User: The target is a bacterial class I SAM-dependent methyltransferase.

Target sequence: MTATPVPITPELHTYLLAHTSPRDEVQNWLIERTAELGGVARMQIAPEQGVLLTILARLTRAEVAVEVGTFTGYSSICIARGLAEGGRLICCDISEQWTAIAREAWSRAGVAERIDLRIAPALETLEALPAGEHIDFAFVDADKEPYWEYYSALITRLRPGGILAFDNTFRNGDVVDSRRAGAGRGGDPDPGALHVFNERLVADERVEVVMLPIADGLTVAQKR

Starting minibinder: NRRIRIIKYLMKKFSKAAEKHKKAIEDGAPIDDIIFYGNQAKANAGNIVINTKKLEKELKEAQ

Co-folded model of the target and the binder:
Amino acid sequence: MTATPVPITPELHTYLLAHTSPRDEVQNWLIERTAELGGVARMQIAPEQGVLLTILARLTRAEVAVEVGTFTGYSSICIARGLAEGGRLICCDISEQWTAIAREAWSRAGVAERIDLRIAPALETLEALPAGEHIDFAFVDADKEPYWEYYSALITRLRPGGILAFDNTFRNGDVVDSRRAGAGRGGDPDPGALHVFNERLVADERVEVVMLPIADGLTVAQKR
Amino acid sequence: NRRIRIIKYLMKKFSKAAEKHKKAIEDGAPIDDIIFYGNQAKANAGNIVINTKKLEKELKEAQ
């Protein structure tokens, strides 16, 4: 009999954070700076996701990593800290304003020289990357509708054994609740599109996939 | 022109955020969601302004 996961109550989440590697001064500064942006601050990843990204970058011995969706740079700091010696992170975002904050954070964290920020539509940037299997690790945390397109551009460039991670794959639980009329109250992205992505990914023979119940869902795919 | 492609892309993102903002208001969504989409539209508009200024500078330098 397979055990049902323990619900993550606020108290259990506090325990989880207390037993996760602590944030440093730069990460705390960035959390506060991002909070000043108001409601969009909810786009920042959870601290425990950040630590996991550092670990995954390190485990893949990432010399080349890619991030789709940079925002204010919390995840990019985490990834850059996990890179192999001489490793580089390519960050894709369209926002000059938000990534200006990220550049300051990278400077404070001492990782700016490891990061190549490209301000353009992300798919344009991904499709311009060298062909061939040279990417070790990638993290996708952007608009959900183009996730399959991002995956398609990344998977052909990922080395065998490399890892892709996708954020927000639960979409606040909407992917399983067919009774929730109209995906996304107030114009949120269509949960059906994310469900289609999740179905396609797990069926793709090129990857081994696990969906983890961390924050709003994190899917990890390793290329065979 | 690369700068013009970026502005076109941003105009699409702005329009999408503005539609989400309008729908959130019409549907009586939680206040936090209304504020979120409004701020996304604001950010996209700000990036259009920044890129328009950069386009003007690039045209001036090409003379």

All structures and binding effects here come from computation, not experiment.

For the first trial, what's the binding outcome of Q40V/N51P in the binder?

Advisor: No meaningful shift is predicted. Both sites lie in helix 2. Binder Q40 grazes target V40 and M43, while valine grazes only V40, and position 51 stays at the fringe of target E96. Elsewhere, binder K16 gains a salt bridge to target E145, but binder D33 and F36 lose contacts around target V40, R42 and M43. These changes may offset each other. The start remains the working design.

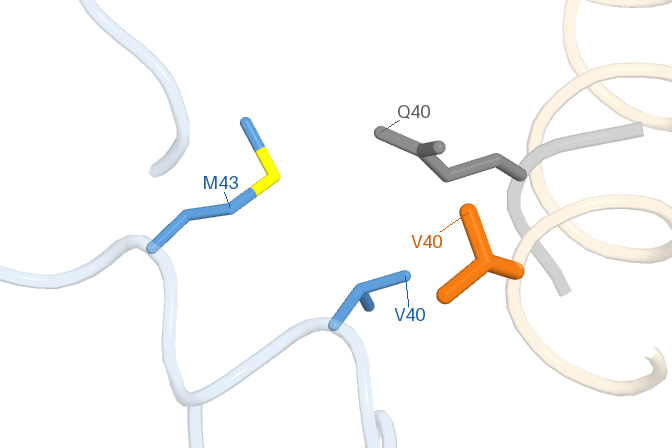
Q40V near target V40 and M43, with the old side chain gray, the new one orange and target residues blue. Only one of the repeated predictions is pictured each time, with dashes for its possible hydrogen bonds; the text goes by what most predictions agree on, which may be fewer bonds.

User: Any binding benefit from A43K?

Advisor: None. It's a predicted liability. Binder A43, in helix 2, rests against target W98. The lysine variant has no reliable modelled placement, so I can only infer that a long, charged side chain fits poorly beside that ring.

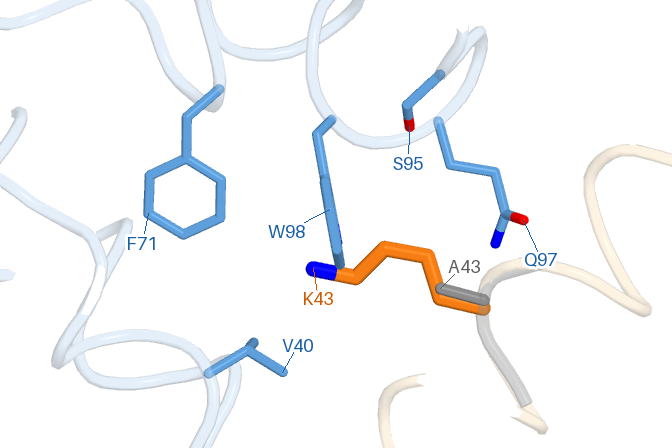
A43K overlaid on the earlier design's pose, with target V40, S95, Q97 and W98.

User: Is F36D something I'd regret ordering, binding-wise?

Advisor: Probably; predicted binding gets worse. The binder's F36 ring, in helix 2, lies across target V40, R42 and M43. With aspartate, no convincing complex emerges, plausibly because a short, charged group cannot cover those nonpolar surfaces.

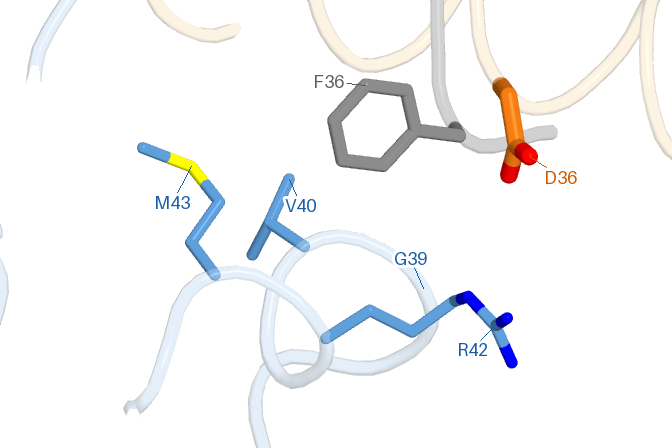
F36D beside target V40, R42 and M43.

User: Is Q40L deleterious to binding of the target?

Advisor: No; it is predicted to be highly advantageous. Binder Q40 lightly contacts target V40 and M43, and leucine lightly contacts V40 and W98. Binder K16 also gains a salt bridge to target E145, while binder K20 approaches the like-charged target R171. Leucine may suit its hydrophobic neighbors better than a polar amide does, though such faint contacts don't explain the size of the gain. Q40L joins the working design.

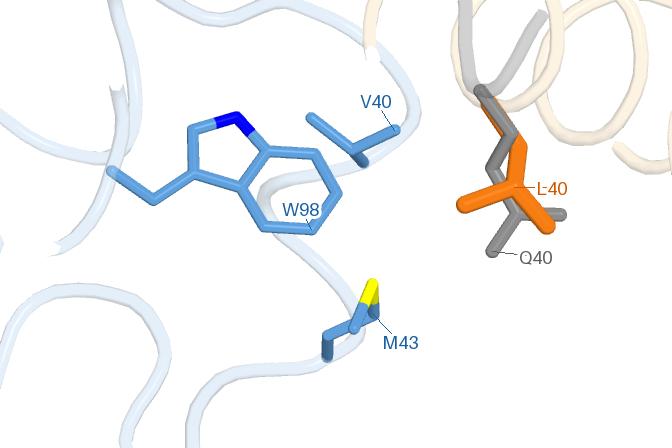
Q40L among target V40, M43 and W98.

User: Should I expect L10R/A29L to boost binding?

Advisor: No, expect a steep decline. Binder L10, in helix 1, sits against target I94, whereas A29, in the binder's loop, has no consistent partner. The variant cannot be placed with confidence. Putting a charge against isoleucine is the likelier cause, but this trial doesn't separate the replacements.

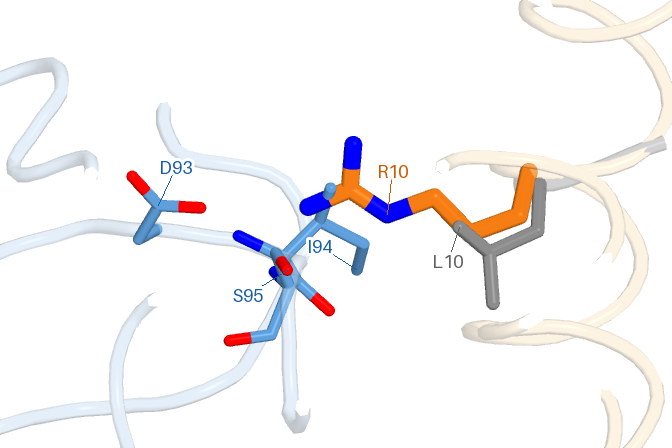
L10R overlaid on the earlier design's pose, with target D93, I94 and S95.

User: Could you give me your verdict on N47D: a help, a hindrance, or neither?

Advisor: A help, by prediction. Binder N47, in helix 2, hydrogen-bonds to target S95 and the backbone of E96 and Q97, and aspartate keeps those bonds. The binder's backbone bond to target Q97 shifts from position 47 to A43, and binder N39 gains a bond to the backbone of target G39. A carboxylate may be the stronger acceptor for the hydroxyl and backbone NH groups here. The working design becomes Q40L/N47D.

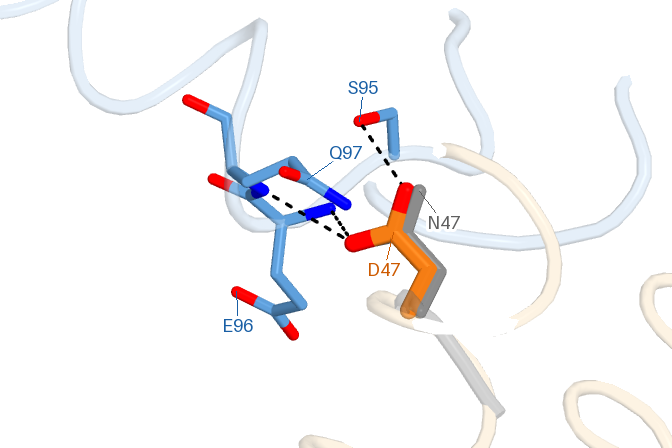
N47D beside target S95, E96 and Q97.

User: What's the binding outcome of L40V/D47L?

Advisor: A large predicted reduction. In the working design, L40 now nestles against target V40 and W98, and D47 bonds to the target's S95 to Q97 stretch. The variant yields no trustworthy arrangement. Leucine's side chain cannot hydrogen-bond and valine has less reach, so either replacement could contribute.

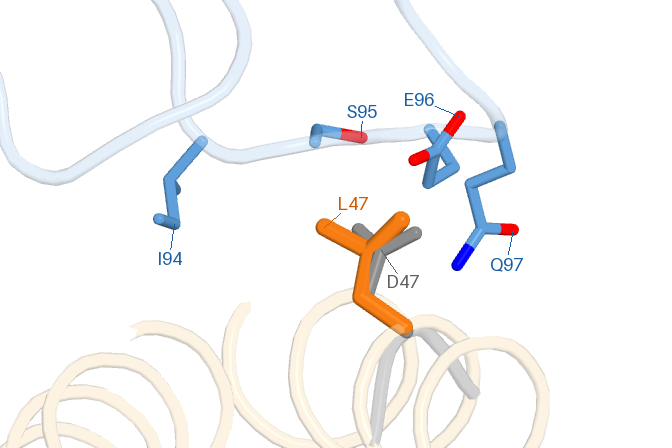
D47L overlaid on the earlier design's pose, with target S95, E96 and Q97.

User: Any binding benefit from D47E?

Advisor: No benefit and no harm are predicted. Glutamate preserves aspartate's hydrogen bonds and adds one to target Q97. However, binder L40 loses its packing against target W98, and binder A43 loses its backbone bond to target Q97. The extra length seems to trade some contacts for others, and D47 stays.

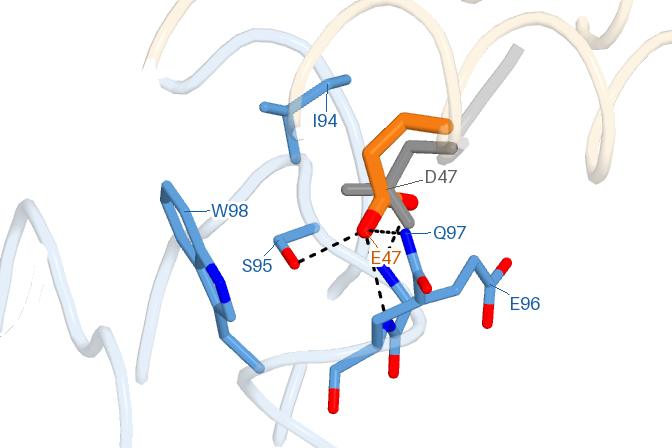
D47E with target S95, E96, Q97 and W98.

User: Would I regret ordering R2K/N39L?

Advisor: No, it improves predicted binding. In binder helix 1, R2 hydrogen-bonds to the backbone of target I119, while lysine only skims I119 and A120. In helix 2, N39L exchanges a bond to the backbone of target G39 for packing against target G38. That packing may outweigh the lost bonds, but neither replacement can be credited alone. Both enter the working design.

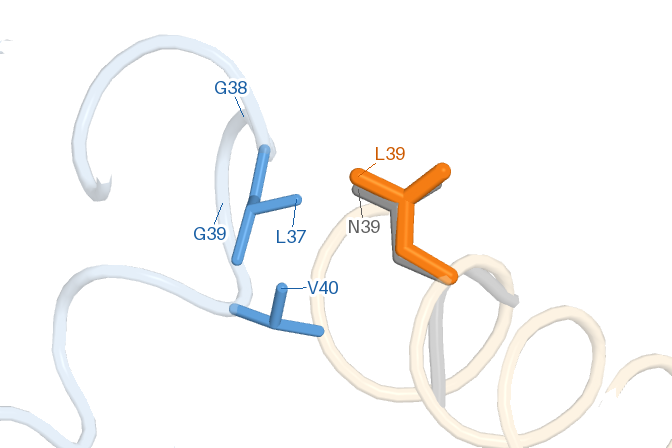
N39L alongside target L37, G38, G39 and V40.

User: Is F36E/A43L deleterious to binding?

Advisor: Yes, it is predicted to be severely deleterious. Binder position 36 gives up its packing across target V40, R42 and M43 for a salt bridge to R42. Leucine at binder position 43 keeps alanine's contacts with target Q97 and W98 and also reaches target V40. Given F36D, losing the ring is the likelier culprit, though the leucine may share the blame.

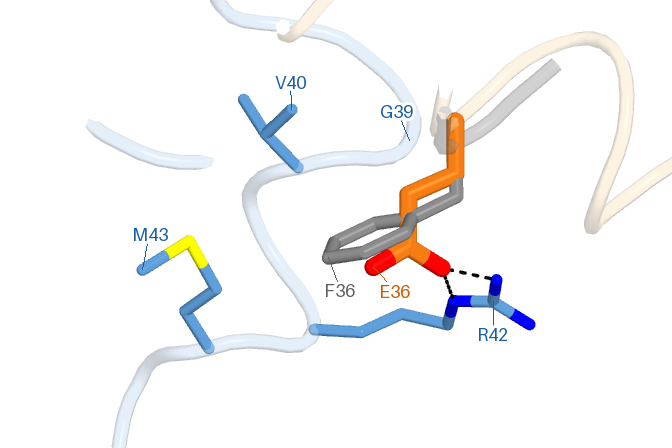
F36E beside target V40, R42 and M43.

User: Should I expect Y37F to boost binding?

Advisor: No, expect no change. In the working design, Y37 on helix 2 only brushes target R171 and D188, and phenylalanine has no lasting contact. The hydroxyl apparently contributes little. Y37 is retained.

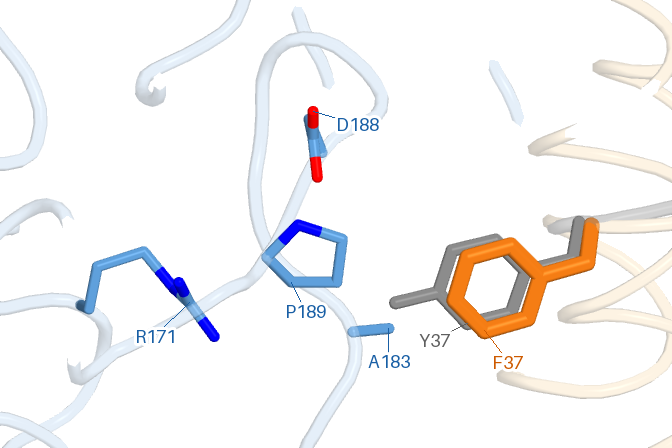
Y37F near target R171 and D188.

User: What's your verdict on G46I: a help, a hindrance, or neither?

Advisor: Neither, really, as modelled. Binder G46, in helix 2, hardly reaches target Q97, whereas isoleucine leans against it. Nonpolar bulk may earn little against this polar residue, and glycine stays.

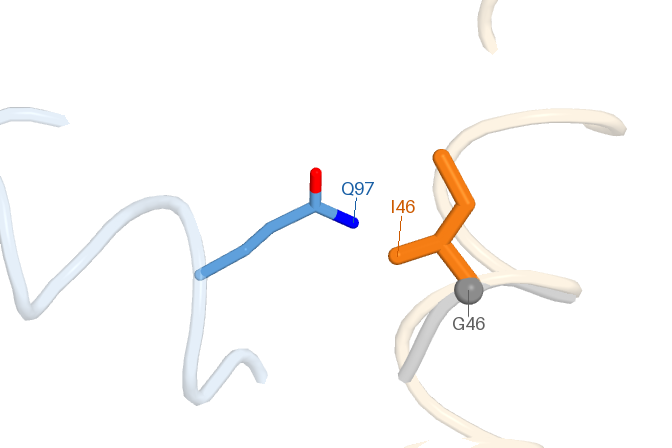
G46I next to target Q97.

User: What's the binding outcome of K16S/L39A?

Advisor: No meaningful shift is computed. In binder helix 1, serine forfeits K16's salt bridge to target E145. Binder A39 contacts target G39, where leucine met G38. Meanwhile, binder K2 bonds to the backbone of target I119 and binder L40 settles against target V40, which may compensate. Neither replacement is kept.

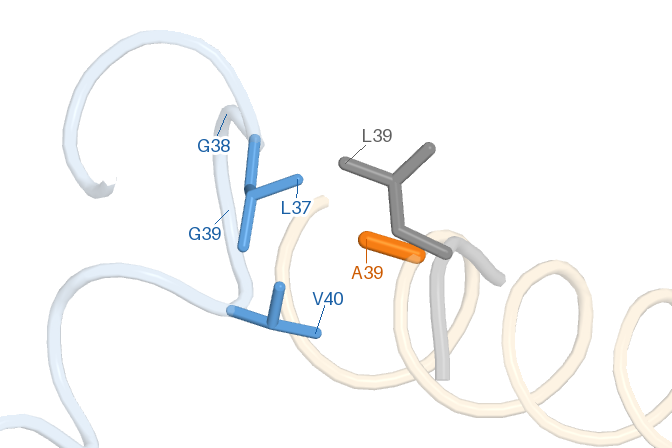
L39A alongside target L37, G38, G39 and V40.

User: Any binding benefit from K20Y?

Advisor: None. It's predicted to be a major liability. Binder K20, in helix 1, forms a salt bridge with target D190 despite lying near the positive R171. The tyrosine variant has no dependable docking position. The lost charge pair, the ring's bulk, or both could be responsible.

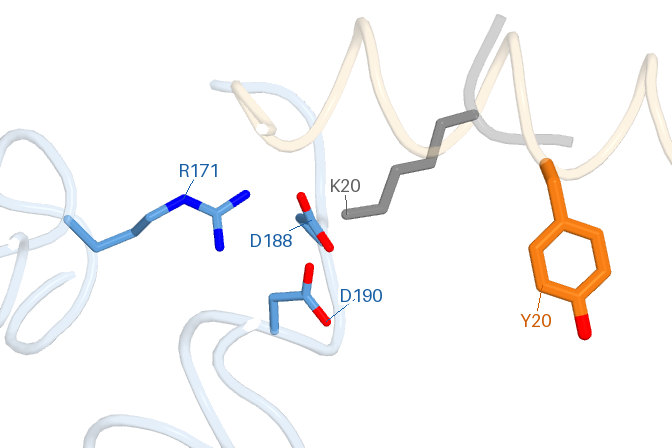
K20Y overlaid on the earlier design's pose, with target R171, D188 and D190.

User: Is A43H/D47E something I'd regret ordering?

Advisor: Not really; predicted binding is about the same. Binder H43 stays against target W98 and hydrogen-bonds to S95 and W98, but lacks alanine's backbone bond to target Q97. Binder E47 keeps aspartate's bonds and again adds one to target Q97. Position 43 can therefore hold a larger residue, at least in this pairing. The working design is unchanged.

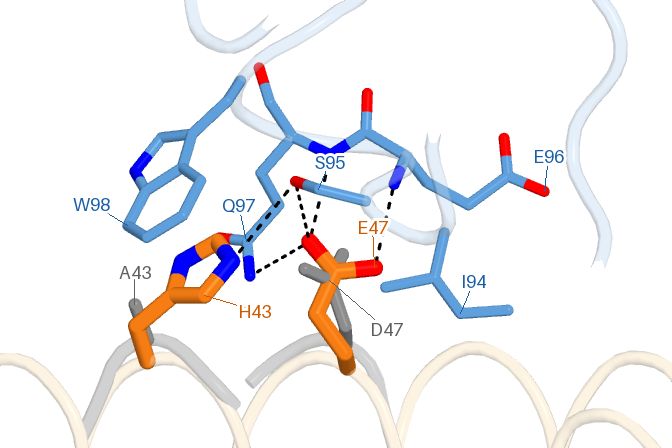
A43H/D47E with target S95, E96, Q97 and W98.

User: Is G46N deleterious to binding?

Advisor: No, it is predicted to be neutral. Like glycine, asparagine makes only glancing contact with target Q97. Binder I6 gains packing against target I119 without evident benefit. Together with G46I, this suggests a tolerant position, and G46 remains.

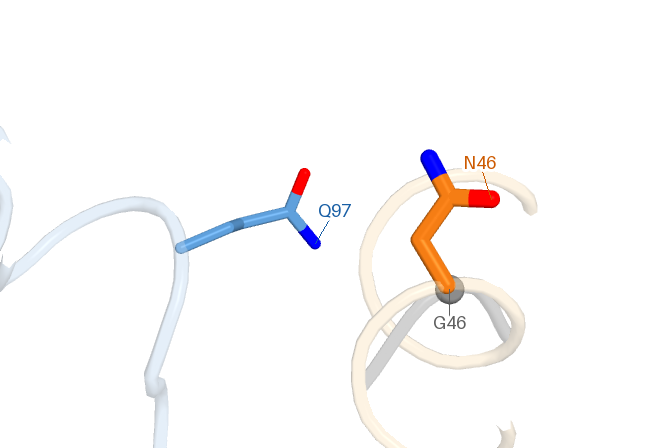
G46N next to target Q97.

User: Which design is best overall?

Advisor: The working design carrying R2K/N39L/Q40L/N47D, which is predicted to bind far better than the start.

Its sequence: NKRIRIIKYLMKKFSKAAEKHKKAIEDGAPIDDIIFYGLLAKANAGDIVINTKKLEKELKEAQ

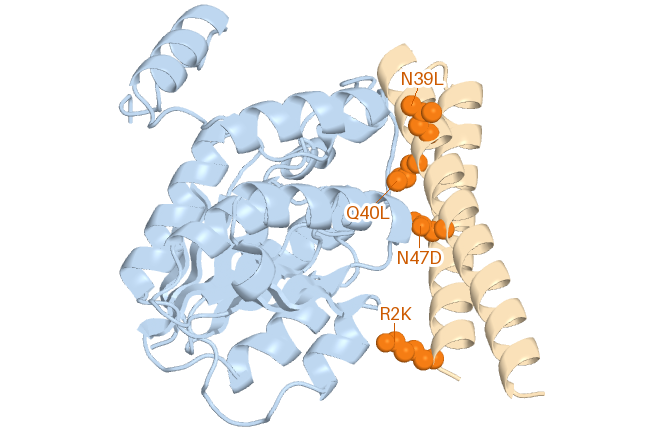
The whole final complex, with the target pale blue, the binder pale orange and the R2K/N39L/Q40L/N47D side chains as orange spheres.

User: What does this target want from a binder?

Advisor: On binder helix 2, the predictions favor phenylalanine at 36 across target V40, R42 and M43, leucine at 40 near target W98, and a carboxylate at 47, either aspartate or glutamate, for the target's S95 to Q97 stretch. Alanine suffices at binder position 43, and a nonpolar residue appears suitable at 39, though it is only tried in paired replacements.

On helix 1, they favor lysine at 20 facing target D190. Binder I6, Y9 and L10 supply a hydrophobic face for target I94. Modelled salt bridges also link binder R5, K13, D33 and K54 to target E124, D143, R42 and E96, respectively, but no replacement tests them directly. Binder positions 37 and 46 look permissive.

The predictions argue against an acid at binder position 36, lysine at 43 and tyrosine at 20. Less certainly, because the evidence comes from pairs, they also disfavor arginine at 10 and leucine at 47.